# Substitutions in a minibinder for an addiction module component

A single tryptophan lies in the binding site of this target, an addiction module component from Ectothiorhodospiraceae, among nonpolar side chains bordered by aspartates and arginines. All structures and binding outcomes here are computer predictions, judged by how a model scores the interface, and none is measured.

Target sequence: MPQWKCSIAPSSMRDARASLGHLAEDVYRVDADSEQEALEKAKAQIIERRPMMATLPADLLDDWLIAEYDKG

Starting binder: SSPKEQEEMAASIFAIISLIYRIKKLAKALGVKDPDIDRAIKKGYRVADKLRELFEKGESAAGLEKDTEEVIAALERALSKLQN

The 84-residue binder meets the target with its first two helices. Every substitution is in the binder, and each variant is built from and compared with the working design, the best so far.

1. What comes of changing isoleucine 17 to alanine? The score is about level, and the working design stays. On the first helix, isoleucine rests against target Ala18 and Trp64, whereas alanine only grazes Ser19 and Leu56. A new salt bridge from binder Lys25 to target Asp63 may offset the lost packing.

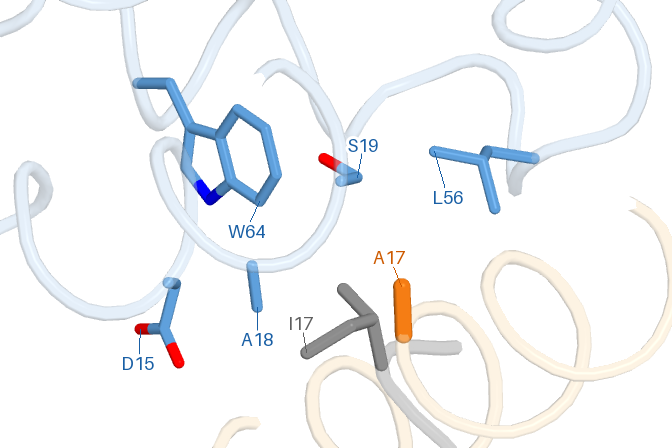
Isoleucine 17 to alanine, with the old side chain gray, the new one orange, and target residues including Ala18 and Trp64 blue. Only one of the repeated predictions is pictured each time, with dashes for its possible hydrogen bonds; the text goes by what most predictions agree on, which may be fewer bonds.

2. How does the binder fare with lysine 25 to glutamine, tyrosine 45 to alanine and arginine 52 to methionine? It is far inferior by the score, with no reliable placement. The side chains that pair with target Asp59 and hydrogen-bond to Asp15 both disappear, and either loss could matter.

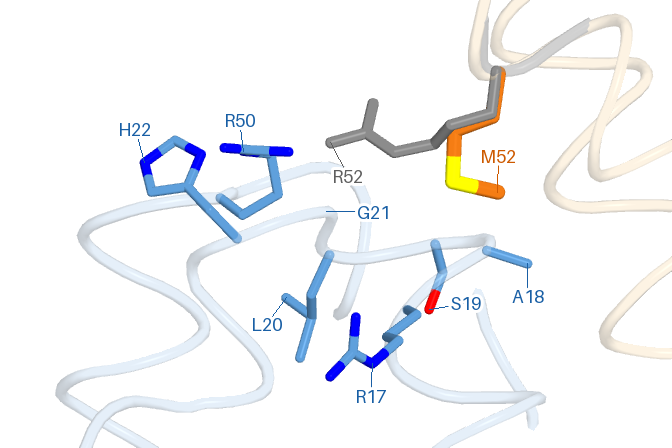
Arginine 52 to methionine, overlaid on the earlier pose near target Arg17 and Gly21.

3. What about arginine 52 to leucine alone? Predicted stability hardly moves, so arginine stays. This second-helix residue only skims target Arg17, Ala18, Leu20 and Gly21, so there seems little to lose, and leucine's nonpolar contact with Ala18 brings no clear benefit.

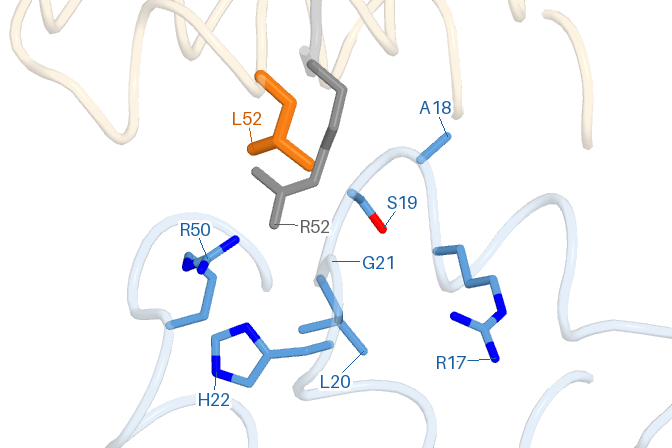
Arginine 52 to leucine beside target Arg17, Ala18 and Gly21.

4. Does reversing a charge, lysine 28 to glutamate, matter? The variant scores much the same and is not kept. Neither side chain makes lasting contact with the target from this first-helix position, which probably explains the indifference.

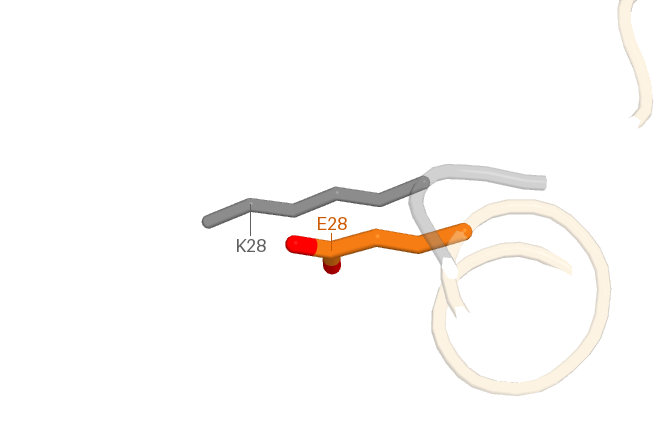
Lysine 28 to glutamate, with no target residue near enough to draw.

5. What follows from tyrosine 45 to phenylalanine? It is predicted to destabilize the complex severely. From the second helix, tyrosine lies against target Arg14 and Asp15 and hydrogen-bonds to the latter. Phenylalanine lacks only the hydroxyl, yet yields no dependable pose, suggesting that this bond anchors the binder.

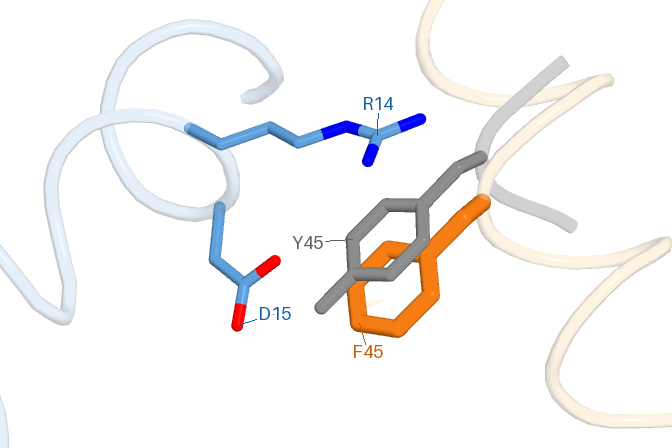
Tyrosine 45 to phenylalanine beside target Arg14 and Asp15.

6. How do serine 18 to asparagine, tyrosine 21 to tryptophan and arginine 52 to valine perform together? The variant is much inferior by the score, and its position is uncertain. Binder Ser18 and Tyr21 normally meet target Pro57, with the tyrosine hydrogen-bonding to Asp59 and Asp63. Bulkier tryptophan may not reproduce that fit, though its effect is not isolated.

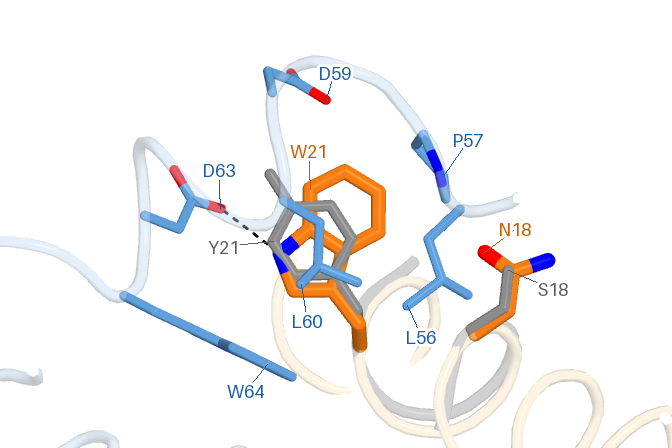
Tyrosine 21 to tryptophan and serine 18 to asparagine near target Pro57, Asp59 and Asp63.

7. What does arginine 22 to asparagine do? It leaves the score essentially unchanged and is set aside. The shorter side chain nearly loses touch with target Pro57, while binder Ile13 gains contact with target Ala18. Arginine appears dispensable here.

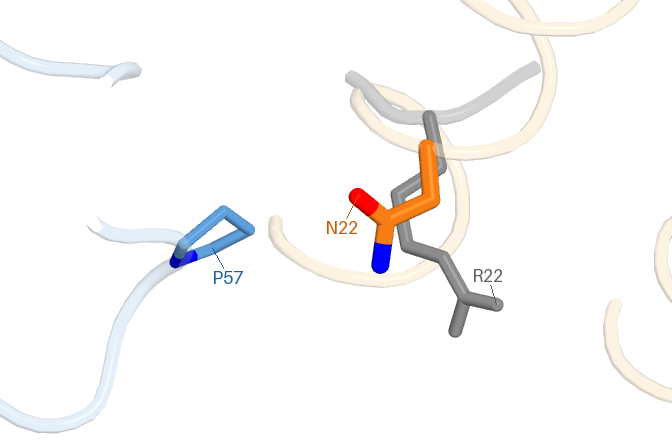
Arginine 22 to asparagine next to target Pro57.

8. And isoleucine 17 to tyrosine? The prediction is a strongly destabilized complex, with no trustworthy arrangement. Since alanine is tolerated, the space by target Ala18 and Trp64 probably cannot house a large ring with a polar tip.

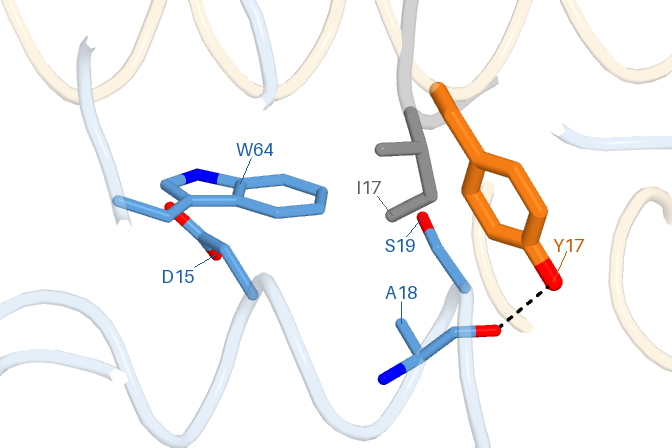
Isoleucine 17 to tyrosine near target Ala18, Ser19 and Trp64.

9. What results from isoleucine 20 to tyrosine, lysine 24 to phenylalanine and arginine 52 to tyrosine? By the score, this is far inferior. Binder Lys24's salt bridge to target Asp15 is removed, and three added rings may crowd the interface. With no settled pose, the cause stays open.

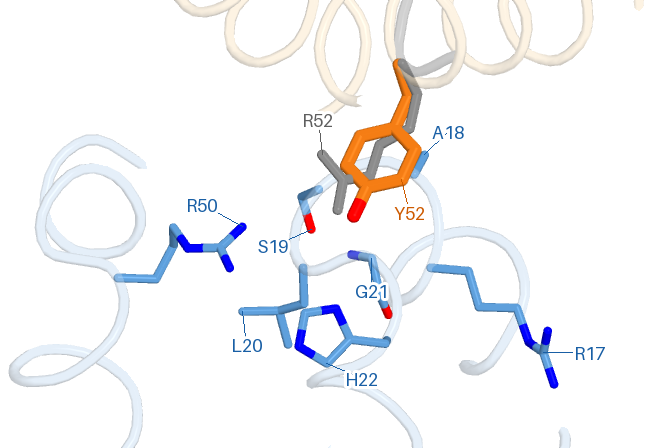
Arginine 52 to tyrosine, overlaid on the earlier pose near target Arg17 and Gly21.

10. Where do phenylalanine 14 to threonine, isoleucine 20 to arginine and tyrosine 21 to glutamate lead? They are predicted to destabilize the complex greatly, leaving its geometry unresolved. Two aromatic contacts go, and glutamate would put negative charge near target Asp59 and Asp63, so repulsion is one plausible contributor.

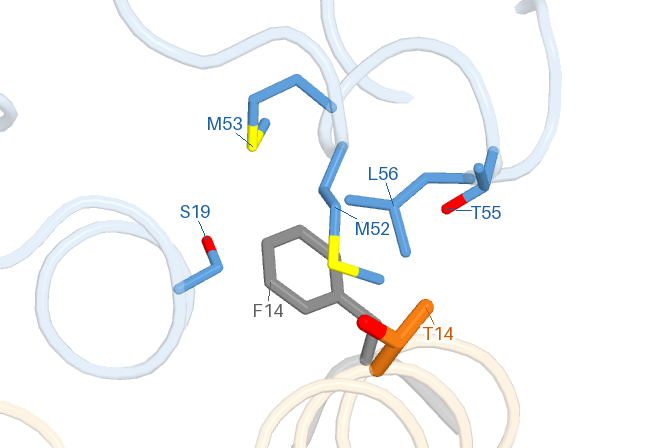
Phenylalanine 14 to threonine, overlaid on the earlier pose near target Met52, Met53 and Leu56.

11. What happens with phenylalanine 14 to alanine? It is predicted to stabilize the complex greatly, and this variant becomes the working design. The first-helix ring presses on target Ser19, Met52, Met53 and Leu56, while alanine merely brushes that region. However, binder Ile13 now reaches target Ser19 and Met52, and binder Ile17 reaches target Leu56. The ring may have been keeping its neighbors from seating closely.

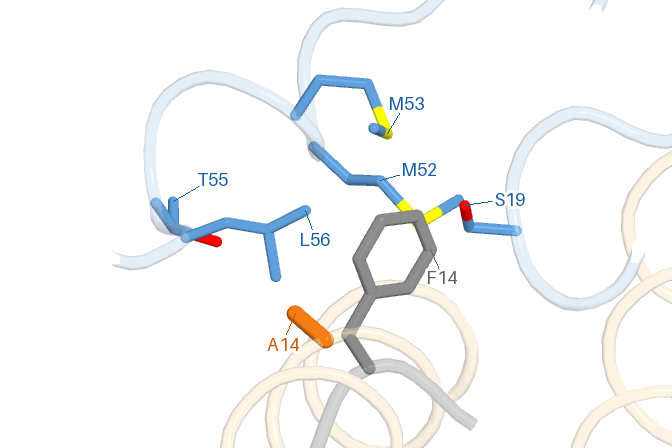
Phenylalanine 14 to alanine among target Ser19, Met52, Met53 and Leu56.

12. How do tyrosine 45 to leucine, aspartate 49 to proline and arginine 52 to valine compare? The combination is far inferior by the score. It loses the hydrogen bond to target Asp15, the salt bridge to Arg14, and a bond that binder Arg52 makes to the target's Arg17 backbone in the working design. Contacts shift along both helices, and proline may also distort the second.

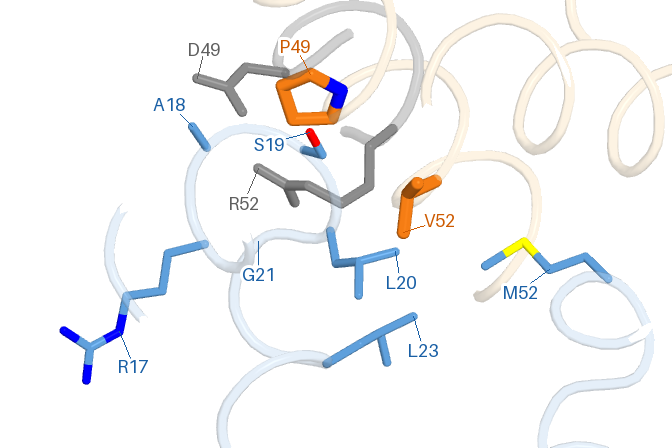
Arginine 52 to valine and aspartate 49 to proline near target Ala18, Leu20 and Leu23.

13. What of isoleucine 17 to alanine, arginine 46 to aspartate and arginine 52 to valine? This variant is superior by the score, and all three substitutions carry forward. Binder Ala17 keeps contact with target Leu56, Asp46 just reaches target Arg14, and Val52 rests on target Ser19. Binder Lys24 and Ala48 gain packing against target Asp15 and Ala18, respectively, and binder Glu56 hydrogen-bonds to the target's His22 backbone. Smaller side chains may allow a closer fit, but none earns the credit alone.

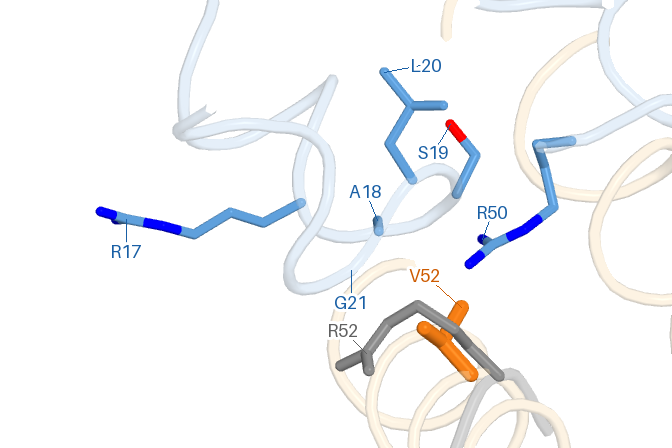
Arginine 52 to valine beside target Arg17, Ser19 and Gly21.

14. What is the effect of serine 18 to asparagine, aspartate 49 to asparagine and phenylalanine 55 to methionine? Predicted stability is about equal, so the working design stands. Contacts with target Pro57 and Arg50 persist, while the salt bridge to Arg14 and the ring's contact with Met52 are lost, apparently at little net cost.

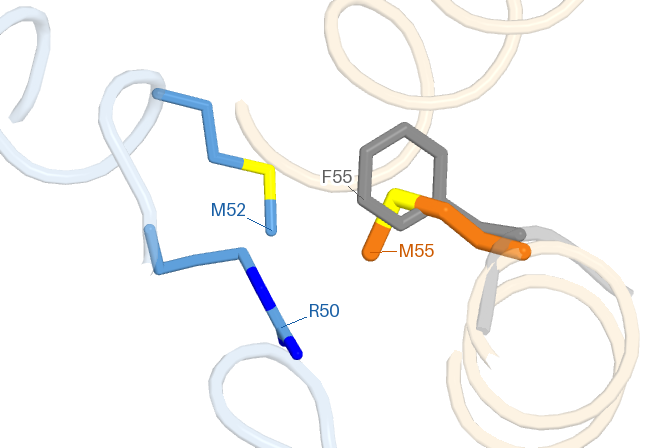
Phenylalanine 55 to methionine beside target Arg50 and Met52.

15. How do alanine 17 to leucine, lysine 25 to arginine and tyrosine 45 to leucine turn out? They are predicted to destabilize the complex sharply, and no credible pose emerges. Arginine retains a charge suited to target Asp59, so the missing hydrogen bond to Asp15 is a likelier cause, perhaps alongside crowding near target Leu56.

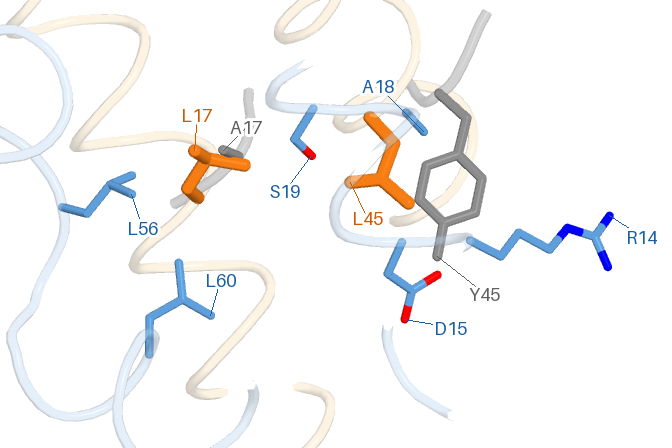
Tyrosine 45 to leucine and alanine 17 to leucine near target Arg14, Asp15 and Leu56.

16. What do isoleucine 13 to alanine, lysine 24 to serine and tyrosine 45 to glutamate bring? The result is much inferior by the score and cannot be placed reliably. Target Asp15 loses both polar partners and would face a like charge, while alanine probably offers less packing to target Ser19 and Met52.

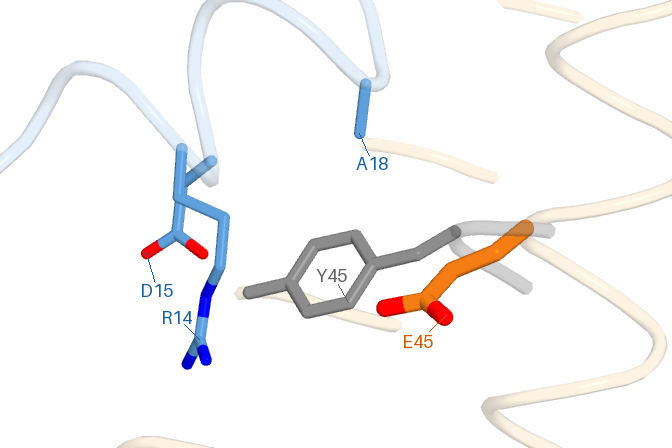
Tyrosine 45 to glutamate near target Arg14, Asp15 and Ala18.

The best design is variant 13, far superior to the start by the score and with a confidently modelled interface. It combines phenylalanine 14 to alanine, isoleucine 17 to alanine, arginine 46 to aspartate and arginine 52 to valine.

Final binder: SSPKEQEEMAASIAAIASLIYRIKKLAKALGVKDPDIDRAIKKGYDVADKLVELFEKGESAAGLEKDTEEVIAALERALSKLQN

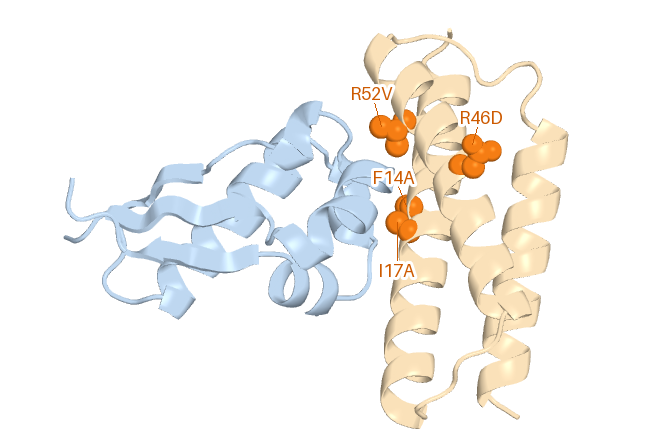
The whole final complex, with the target pale blue, the binder pale orange and the side chains that differ from the start as orange spheres.

The predictions favor a binder that meets the target's aspartates with hydrogen-bond donors and positive charges. The clearest case is binder Tyr45 at target Asp15. Binder Tyr21, Lys24 and Lys25 serve target Asp63, Asp15 and Asp59, respectively, though they are replaced only in combined variants.

Between these polar contacts, the predictions favor compact nonpolar side chains on the binder: alanine at 14 above all, with Ile13 against target Ser19 and Met52. Binder Ala17 and Val52 do well in company with Asp46, and binder Glu56 extends the interface to target His22 and Arg50. The changes to avoid in the binder are large rings at 14 or 17, loss of the Tyr45 hydroxyl and, less certainly, acidic side chains facing the target's aspartates.